A binder for this protein-arginine phosphatase faces a problem of mixed chemistry. The site is built mostly from loops, where aromatic rings, charged side chains and exposed backbone lie close together. Covering a ring with a nonpolar group can be favorable, but covering a charged or polar group strips away water, a cost that a new partner must repay.

The target sequence is: MTTAIGRILFVCSGNTCRSPMAQALWAVKGTGVAAESAGVHAWPGQPATREAVQAVRAYGASLEAHRSRGLDQVTADPDLVLTMTAGQARAVAAARPEWAGRVHPLTAYVGETGDIPDPIGQGDAAYRDLARELWRLLDRLAARLAADNHGSRPPPGPFSG

The starting design, a 91-residue minibinder, is: GIEELLKKIAEEDDRSILRNIIVILKKEGVKSKHIEEAEKKPEKLVEYAIKILKEEKEEFIKVVEKYKKSIKSPNSPLYQLLDKLLESLKK

The two are predicted to dock like this:
């Protein structure tokens, strides 16, 4: 029924904090599922915040080369769009209606509730807390995708018996 | 009013829109101490955006127009929000 998920788009507001952190942390998990990021309110070409860059380094992830982009700059069609807030999910569905059936808040997609709040202005500790929370949520995402994509593997073993 | 609209923008899905306006104002060379203050104290971003707007209204309008122009689709919620902001600023 569902096709295998091969490309994720993580979305936040400005694409300088939350969604680039999710993208970078996801890359380190080595799932084989590609990820990009964008923002519903991005001003293009901005680096990730210093605090975001530093927070993901603890996980072996890198954001030094990140440059922000808006939804209209995403050219590769995502299989799944995961937003940091419910409001952003609504904004994505409005801006890219062809994606509406693929858009979910990240927390809802992994069976939780609530928005992932913007850490800006709250200091280095808030960014570290955000990285830890994203890491946890991304573990759940990886587990869900492994289960959902299981049917695309070859059948296990020979015939029963 | 305009101040209420800026507050609503800052409350709806964080402060990225006002932050980006400050970034563009700085890149365009607008002289205001409140640009530096907003960078140093992002928790007071709305307060400083209002002050900049009162001091440099025409430059603020030009920056919002530039921000809107960077968006390819006029149907996007951001484009429509910036367009609504421009209408309010130009009254």
């Amino acid at each position: 029924m569902t096709t295998a998920i091969g490309r994720i788009l993580f979305v936040c507001s400005g694409n300088t904090c939350r969604s680039p952190m999710a993208q970078a942390l996801w890359a380190v998990k080595g799932t084989g599922v590609a990820a990009e990021s964008a923002g519903v309110h991005a001003w293009p070409g901005q680096p990730a915040t210093r605090e975001a860059v530093q927070a993901v380094r603890a996980y072996g992830a890198s954001l030094e080369a990140h440059r922000s982009r808006g939804l209209d700059q995403v050219t590769a069609d995502p299989d799944l769009v995961l937003t940091m807030t419910a409001g952003q999910a609504r904004a994505v569905a409005a801006a890219r209606p062809e994606w509406a059936g693929r858009v979910h808040p990240l927390t809802a997609y992994v069976g939780e509730t609530g928005d992932i709040p913007d850490p800006i202005g709250q200091g280095d500790a808030a960014y570290r807390d955000l990285a830890r929370e994203l890491w946890r949520l991304l573990d759940r995402l990886a587990a869900r995708l492994a289960a959902d994509n299981h049917g695309s593997r070859p059948p296990p073993g020979p015939f029963s018996g | 009013g305009i101040e209420e609209l800026l507050k609503k923008i800052a409350e709806e899905d964080d402060r990225s829109i006002l932050r980006n306006i400050i970034v563009i104002l700085k890149k365009e060379g607008v002289k205001s101490k409140h640009i530096e203050e907003a960078e140093k104290k992002p928790e007071k971003l709305v307060e400083y955006a209002i002050k900049i707007l009162k001091e440099e209204k025409e430059e603020f309008i030009k920056v919002v127009e530039k921000y809107k122009k960077s968006i390819k689709s006029p149907n996007s919620p951001l484009y429509q929000l910036l367009d609504k902001l421009l209408e309010s600023l130009k009254k």

All the structures here are computer predictions, and every outcome is calculated from the modelled interface rather than measured.

At the outset, the binder's second helix runs past the target's S13, R18, H41, W43 and D118. Its fourth helix also meets W43, and its fifth reaches H41, A94 and A95. Each mutant is compared with its parent, the best design up to that point.

The D14S mutant is predicted to bind more tightly. In the second helix, the binder's D14 forms a salt bridge with the target's R18, whereas serine only grazes the target's H41. The neighboring binder residue, D13, gains hydrogen bonds to the target's H41 and T85. A smaller, neutral side chain may let D13 settle in, outweighing the lost ion pair. This mutant becomes the parent.

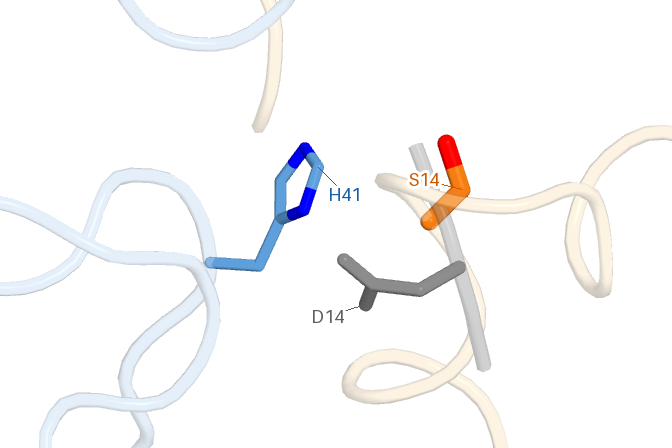
D14S near the target's H41, with the old side chain in gray, the new one in orange and target residues in blue. Each close-up shows one of several predicted models, with close polar atoms joined by dashes; some don't hold up in repeat predictions, and the text doesn't count them.

Swapping K66R and Y67L together brings a large predicted loss. In the parent, both fourth-helix residues lie against the target's W43, and the tyrosine also hydrogen-bonds to the backbone of the target's H41. Leucine cannot make that bond, but the mutant has no reliable placement, and the two swaps cannot be judged separately.

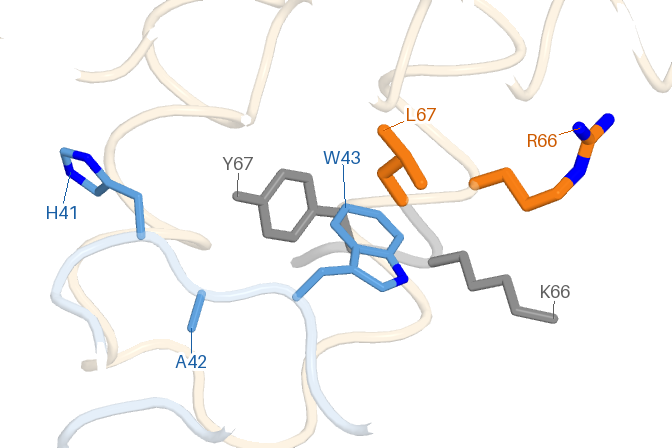
K66R and Y67L with the target's H41, A42 and W43.

With I17D, computed binding goes down sharply. The binder's I17, in the second helix, rests against the target's H41, and with aspartate the position of the binder becomes uncertain. A likely reason is that a carboxylate is costly to bury where a hydrocarbon sat.

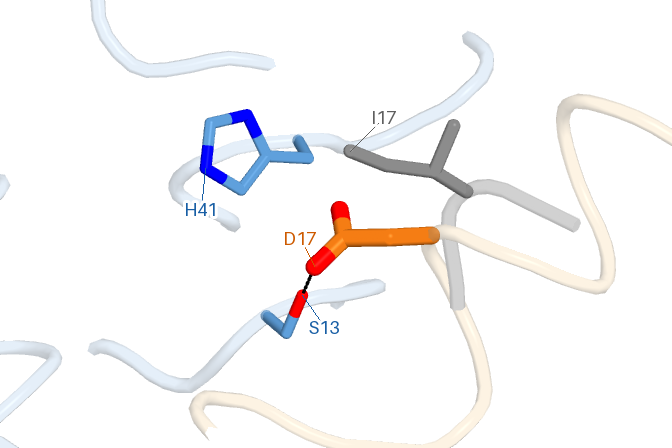
I17D with the target's S13 and H41.

L78Q comes out behind in the prediction. Glutamine keeps this fifth-helix position in contact with the target's H41, and the binder's E12 and R15 gain polar links to the target's D118. However, binder residues K66, Y67 and P77 lose contacts with the target's W43, H41 backbone and A94, respectively. The polar replacement appears to loosen the surrounding fit.

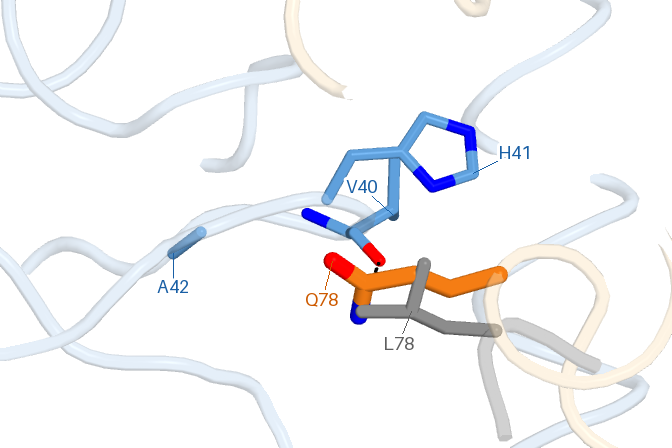
L78Q with the target's V40, H41 and A42.

The pair E12D and P77R is predicted to bind far more weakly. Shortening the binder's E12, in the second helix, withdraws an acid from near the target's D115, which should ease repulsion. In the fifth helix, though, proline's contact with the target's A94 and A95 gives way to an arginine that only brushes H41. Losing that compact nonpolar fit is a plausible cause, although neither swap is tested alone.

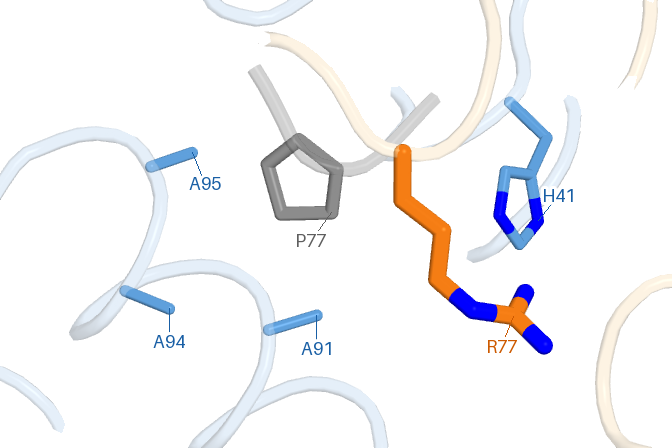
P77R with the target's H41, A91, A94 and A95.

Y67D gives a predicted loss. Aspartate hydrogen-bonds to the target's W43, but gives up tyrosine's packing there and its bond to the H41 backbone. The binder shifts, its I17 and L78 reach W43, and its D13 loses hydrogen bonds to the target's S13, H41 and T85. The new contacts seem a poor exchange for the ring and those bonds.

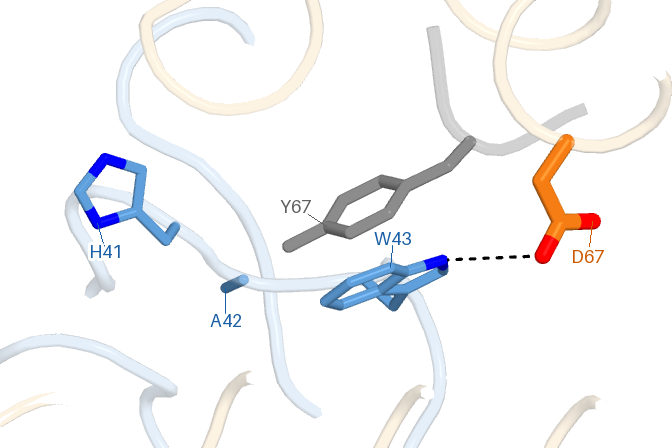
Y67D with the target's H41, A42 and W43.

The D13Y mutant falls far behind in the prediction. The binder's aspartate sits against the target's G87, bonding to T85 and, through its own backbone, to S13 and H41. Tyrosine leaves the complex without a dependable arrangement, perhaps because this tight, polar spot cannot accommodate a large ring.

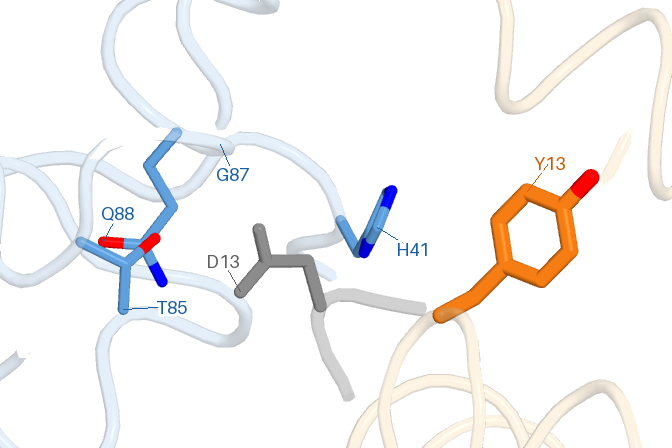
D13Y with the target's H41, T85, G87 and Q88.

Computed binding drops when E12D is combined with I17L. Binder residue 12 again retreats from the target's D115, and the binder's D13 gains a salt bridge with the target's R18. Leucine, however, scarcely reaches the H41 ring that isoleucine lay against. The different branching may matter, but the shared result cannot establish it.

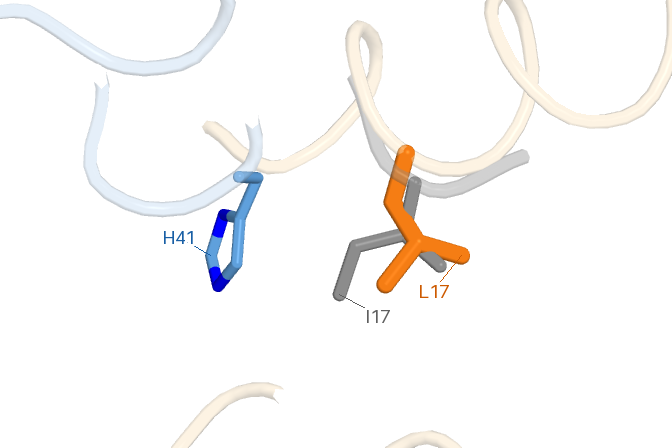
I17L beside the target's H41.

R19Q with Y67F produces a steep predicted loss. The binder's R19, in the second helix, lies along the target's I120, and glutamine is shorter and uncharged. Phenylalanine keeps a ring at binder position 67 but lacks the hydroxyl for bonding to the target's H41 backbone. No trustworthy complex emerges, and either swap could be responsible.

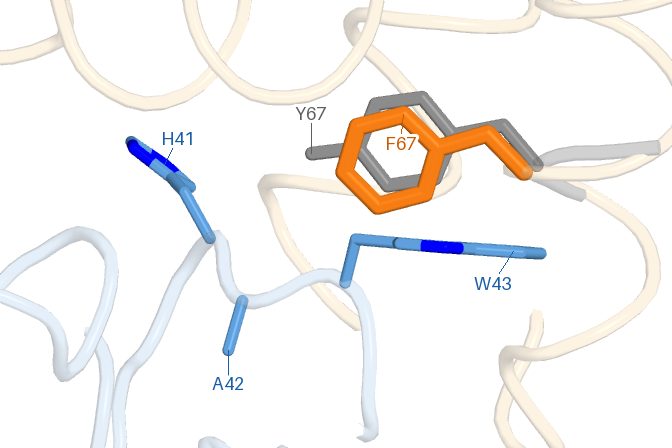
Y67F with the target's H41, A42 and W43.

The mutant carrying L5F and E43Q comes out ahead in the prediction. Binder position 5, in the first helix, has no lasting contact with the target as either residue. Position 43, in a binder loop, goes from no regular contact to a light touch on the target's G121. These contacts do not explain the gain or apportion it. Both swaps pass into the new parent.

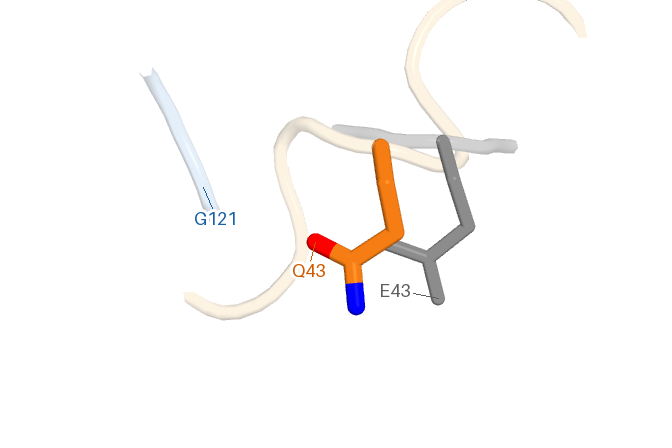
E43Q near the target's G121.

V23I leaves computed binding essentially unchanged. Valine and isoleucine both just skim the target's W43 and Q46 from the binder's second helix, so the extra carbon apparently finds little to cover. The parent keeps valine.

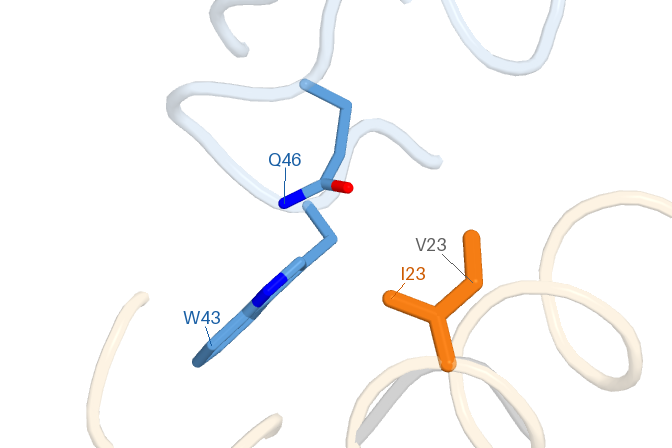
V23I with the target's W43 and Q46.

I71D yields a predicted gain. This binder loop residue goes from slight contact with the target's D72 to placing a like charge near it, which alone should be unfavorable. But the binder also moves. Its R15 now hydrogen-bonds to the backbone of the target's D118 and I120, and its D13 nestles against the target's S13. The binder's S16 loses its bond to S13, and its N20 lets go of H41 and W43. The benefit probably comes from the new seating as a whole. This mutant takes over as parent.

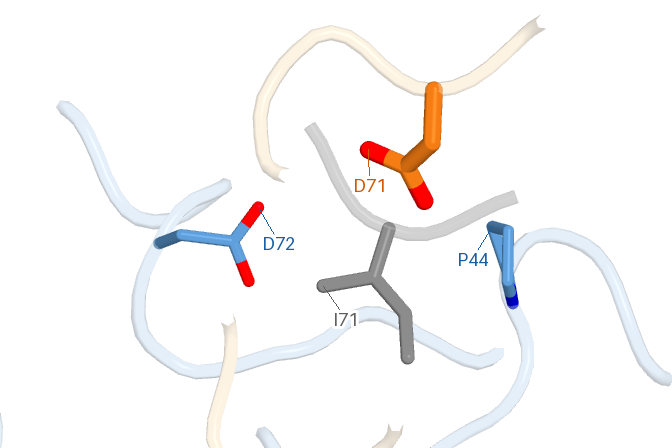
I71D with the target's P44 and D72.

Y67T is predicted to bind much more weakly. In this parent, the tyrosine's contact is with the target's W43 alone. Threonine still touches that ring, and the binder's V63 joins it, yet two small side chains seem unable to replace one broad aromatic surface.

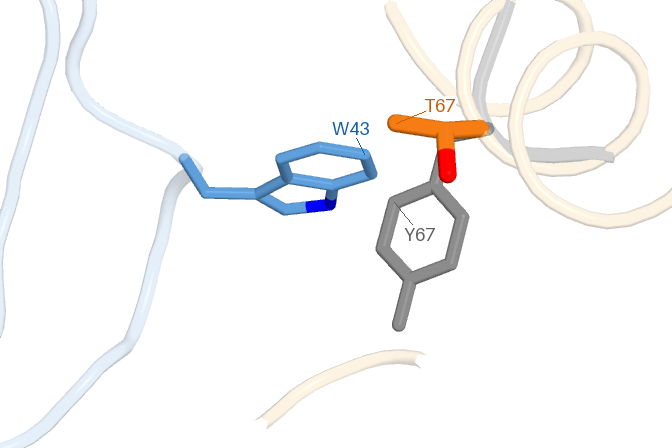
Y67T beside the target's W43.

Combining Q43E with L78Q sends computed binding far down. Restoring the binder's glutamate leaves the faint contact with the target's G121 intact. Leucine 78 now spans the target's H41 and W43, whereas glutamine keeps H41, abandons W43 and meets A42, bonding to its backbone. The binder's P77 also leaves the target's V40. The loss fits the earlier L78Q result, though Q43E may contribute.

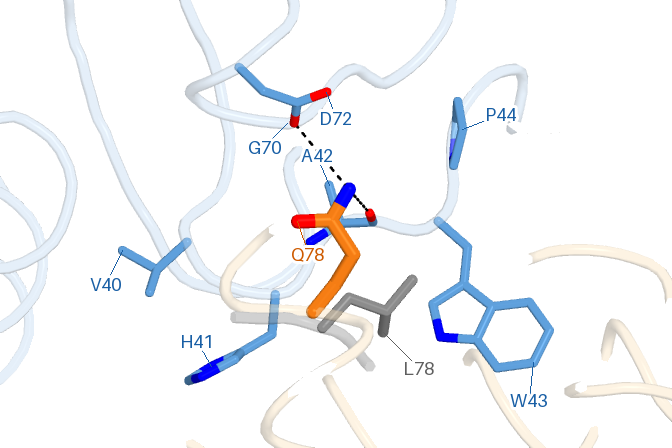
L78Q with the target's V40, H41, A42 and W43.

For L78T, the predicted loss is large. Threonine likewise touches the target's H41 and bonds to the A42 backbone, but misses W43. The binder's S16 gains a bond to the target's G14 backbone, while its D13 loses packing with S13. Extra hydrogen bonds apparently cannot compensate for leucine's nonpolar bulk.

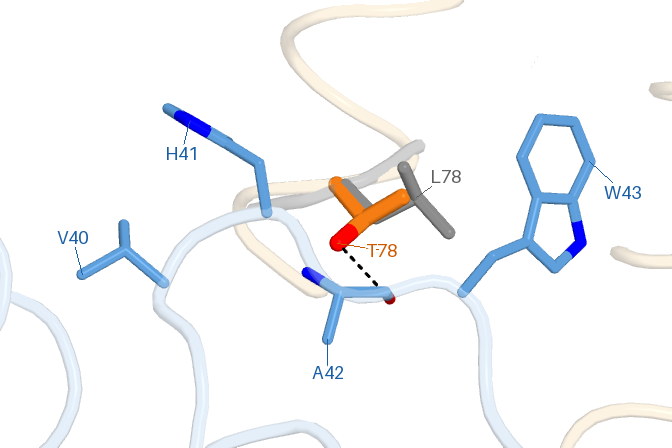
L78T with the target's V40, H41, A42 and W43.

L78G ends up far behind in the prediction. Glycine removes the side chain that bridges the target's H41 and W43, and no convincing placement remains. Its flexibility may also unsettle the binder's fifth helix.

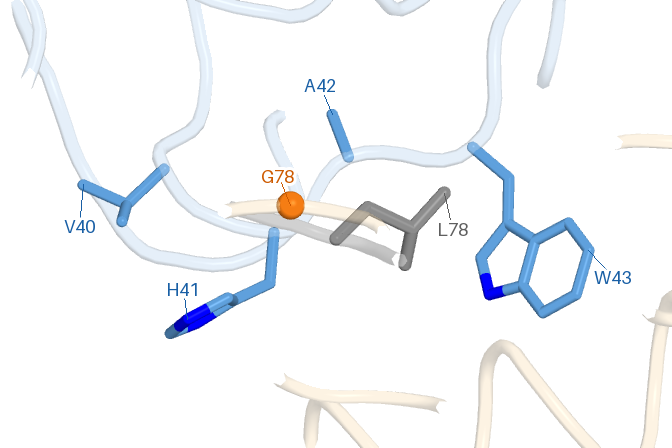
L78G with the target's V40, H41, A42 and W43.

Together, Y67R and L78A are predicted to weaken binding greatly. Arginine only glances off the target's W43, P44 and Q46, and alanine retains H41 without reaching W43. The binder's R15 and S16 gain hydrogen bonds, while its D13 and P77 lose packing. The swaps are not separated, but both withdraw cover from the same tryptophan.

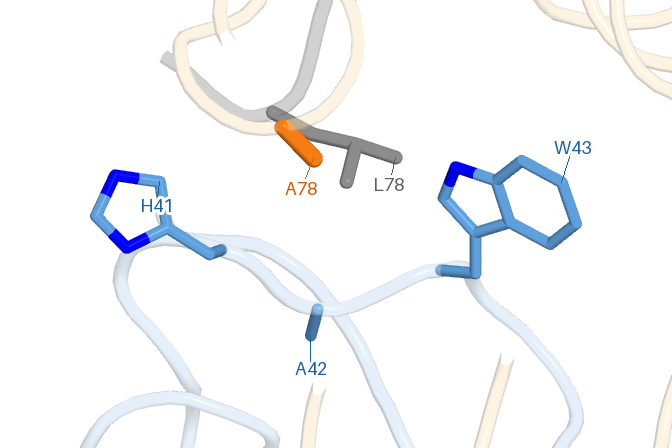
L78A with the target's H41, A42 and W43.

The best design overall carries L5F, D14S, E43Q and I71D. It is predicted to bind far more tightly than the starting design, and its interface is modelled with confidence.

Its sequence is: GIEEFLKKIAEEDSRSILRNIIVILKKEGVKSKHIEEAEKKPQKLVEYAIKILKEEKEEFIKVVEKYKKSDKSPNSPLYQLLDKLLESLKK

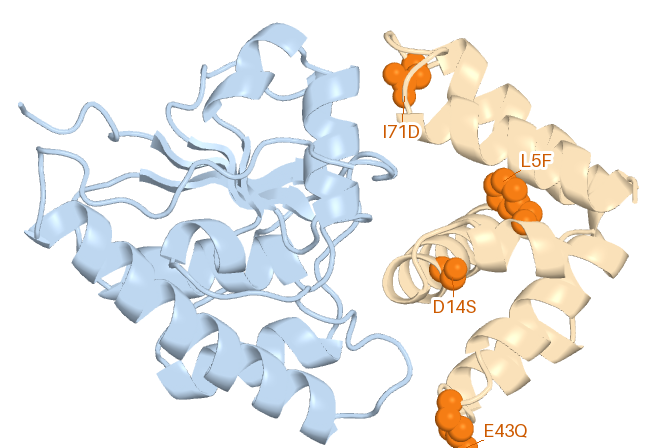
The final complex, with the target in pale blue, the binder in pale orange and the changed side chains as orange spheres.

The predictions favor a binder that surrounds the target's H41 and W43 with sizeable nonpolar and aromatic side chains. Leucine at binder position 78 spans both rings, and tyrosine at 67 covers W43, supported by I21, I24, L81 and L82. Proline at 77 lies against the target's V40.

On the polar side, the models favor a compact aspartate at binder position 13, meeting the target's S13, R18 and Q88, beside a serine at 14. The binder's R15 bonds to the backbone of the target's D118 and I120, and its R19 lies along I120. Aspartate at 71 is preferred to isoleucine, probably for the seating it allows.

The predictions argue against shrinking positions 67 and 78 or making them more polar, against a bulky ring at 13, and against an acid at 17. Around the target's two rings, a new hydrogen bond is not expected to repay lost packing.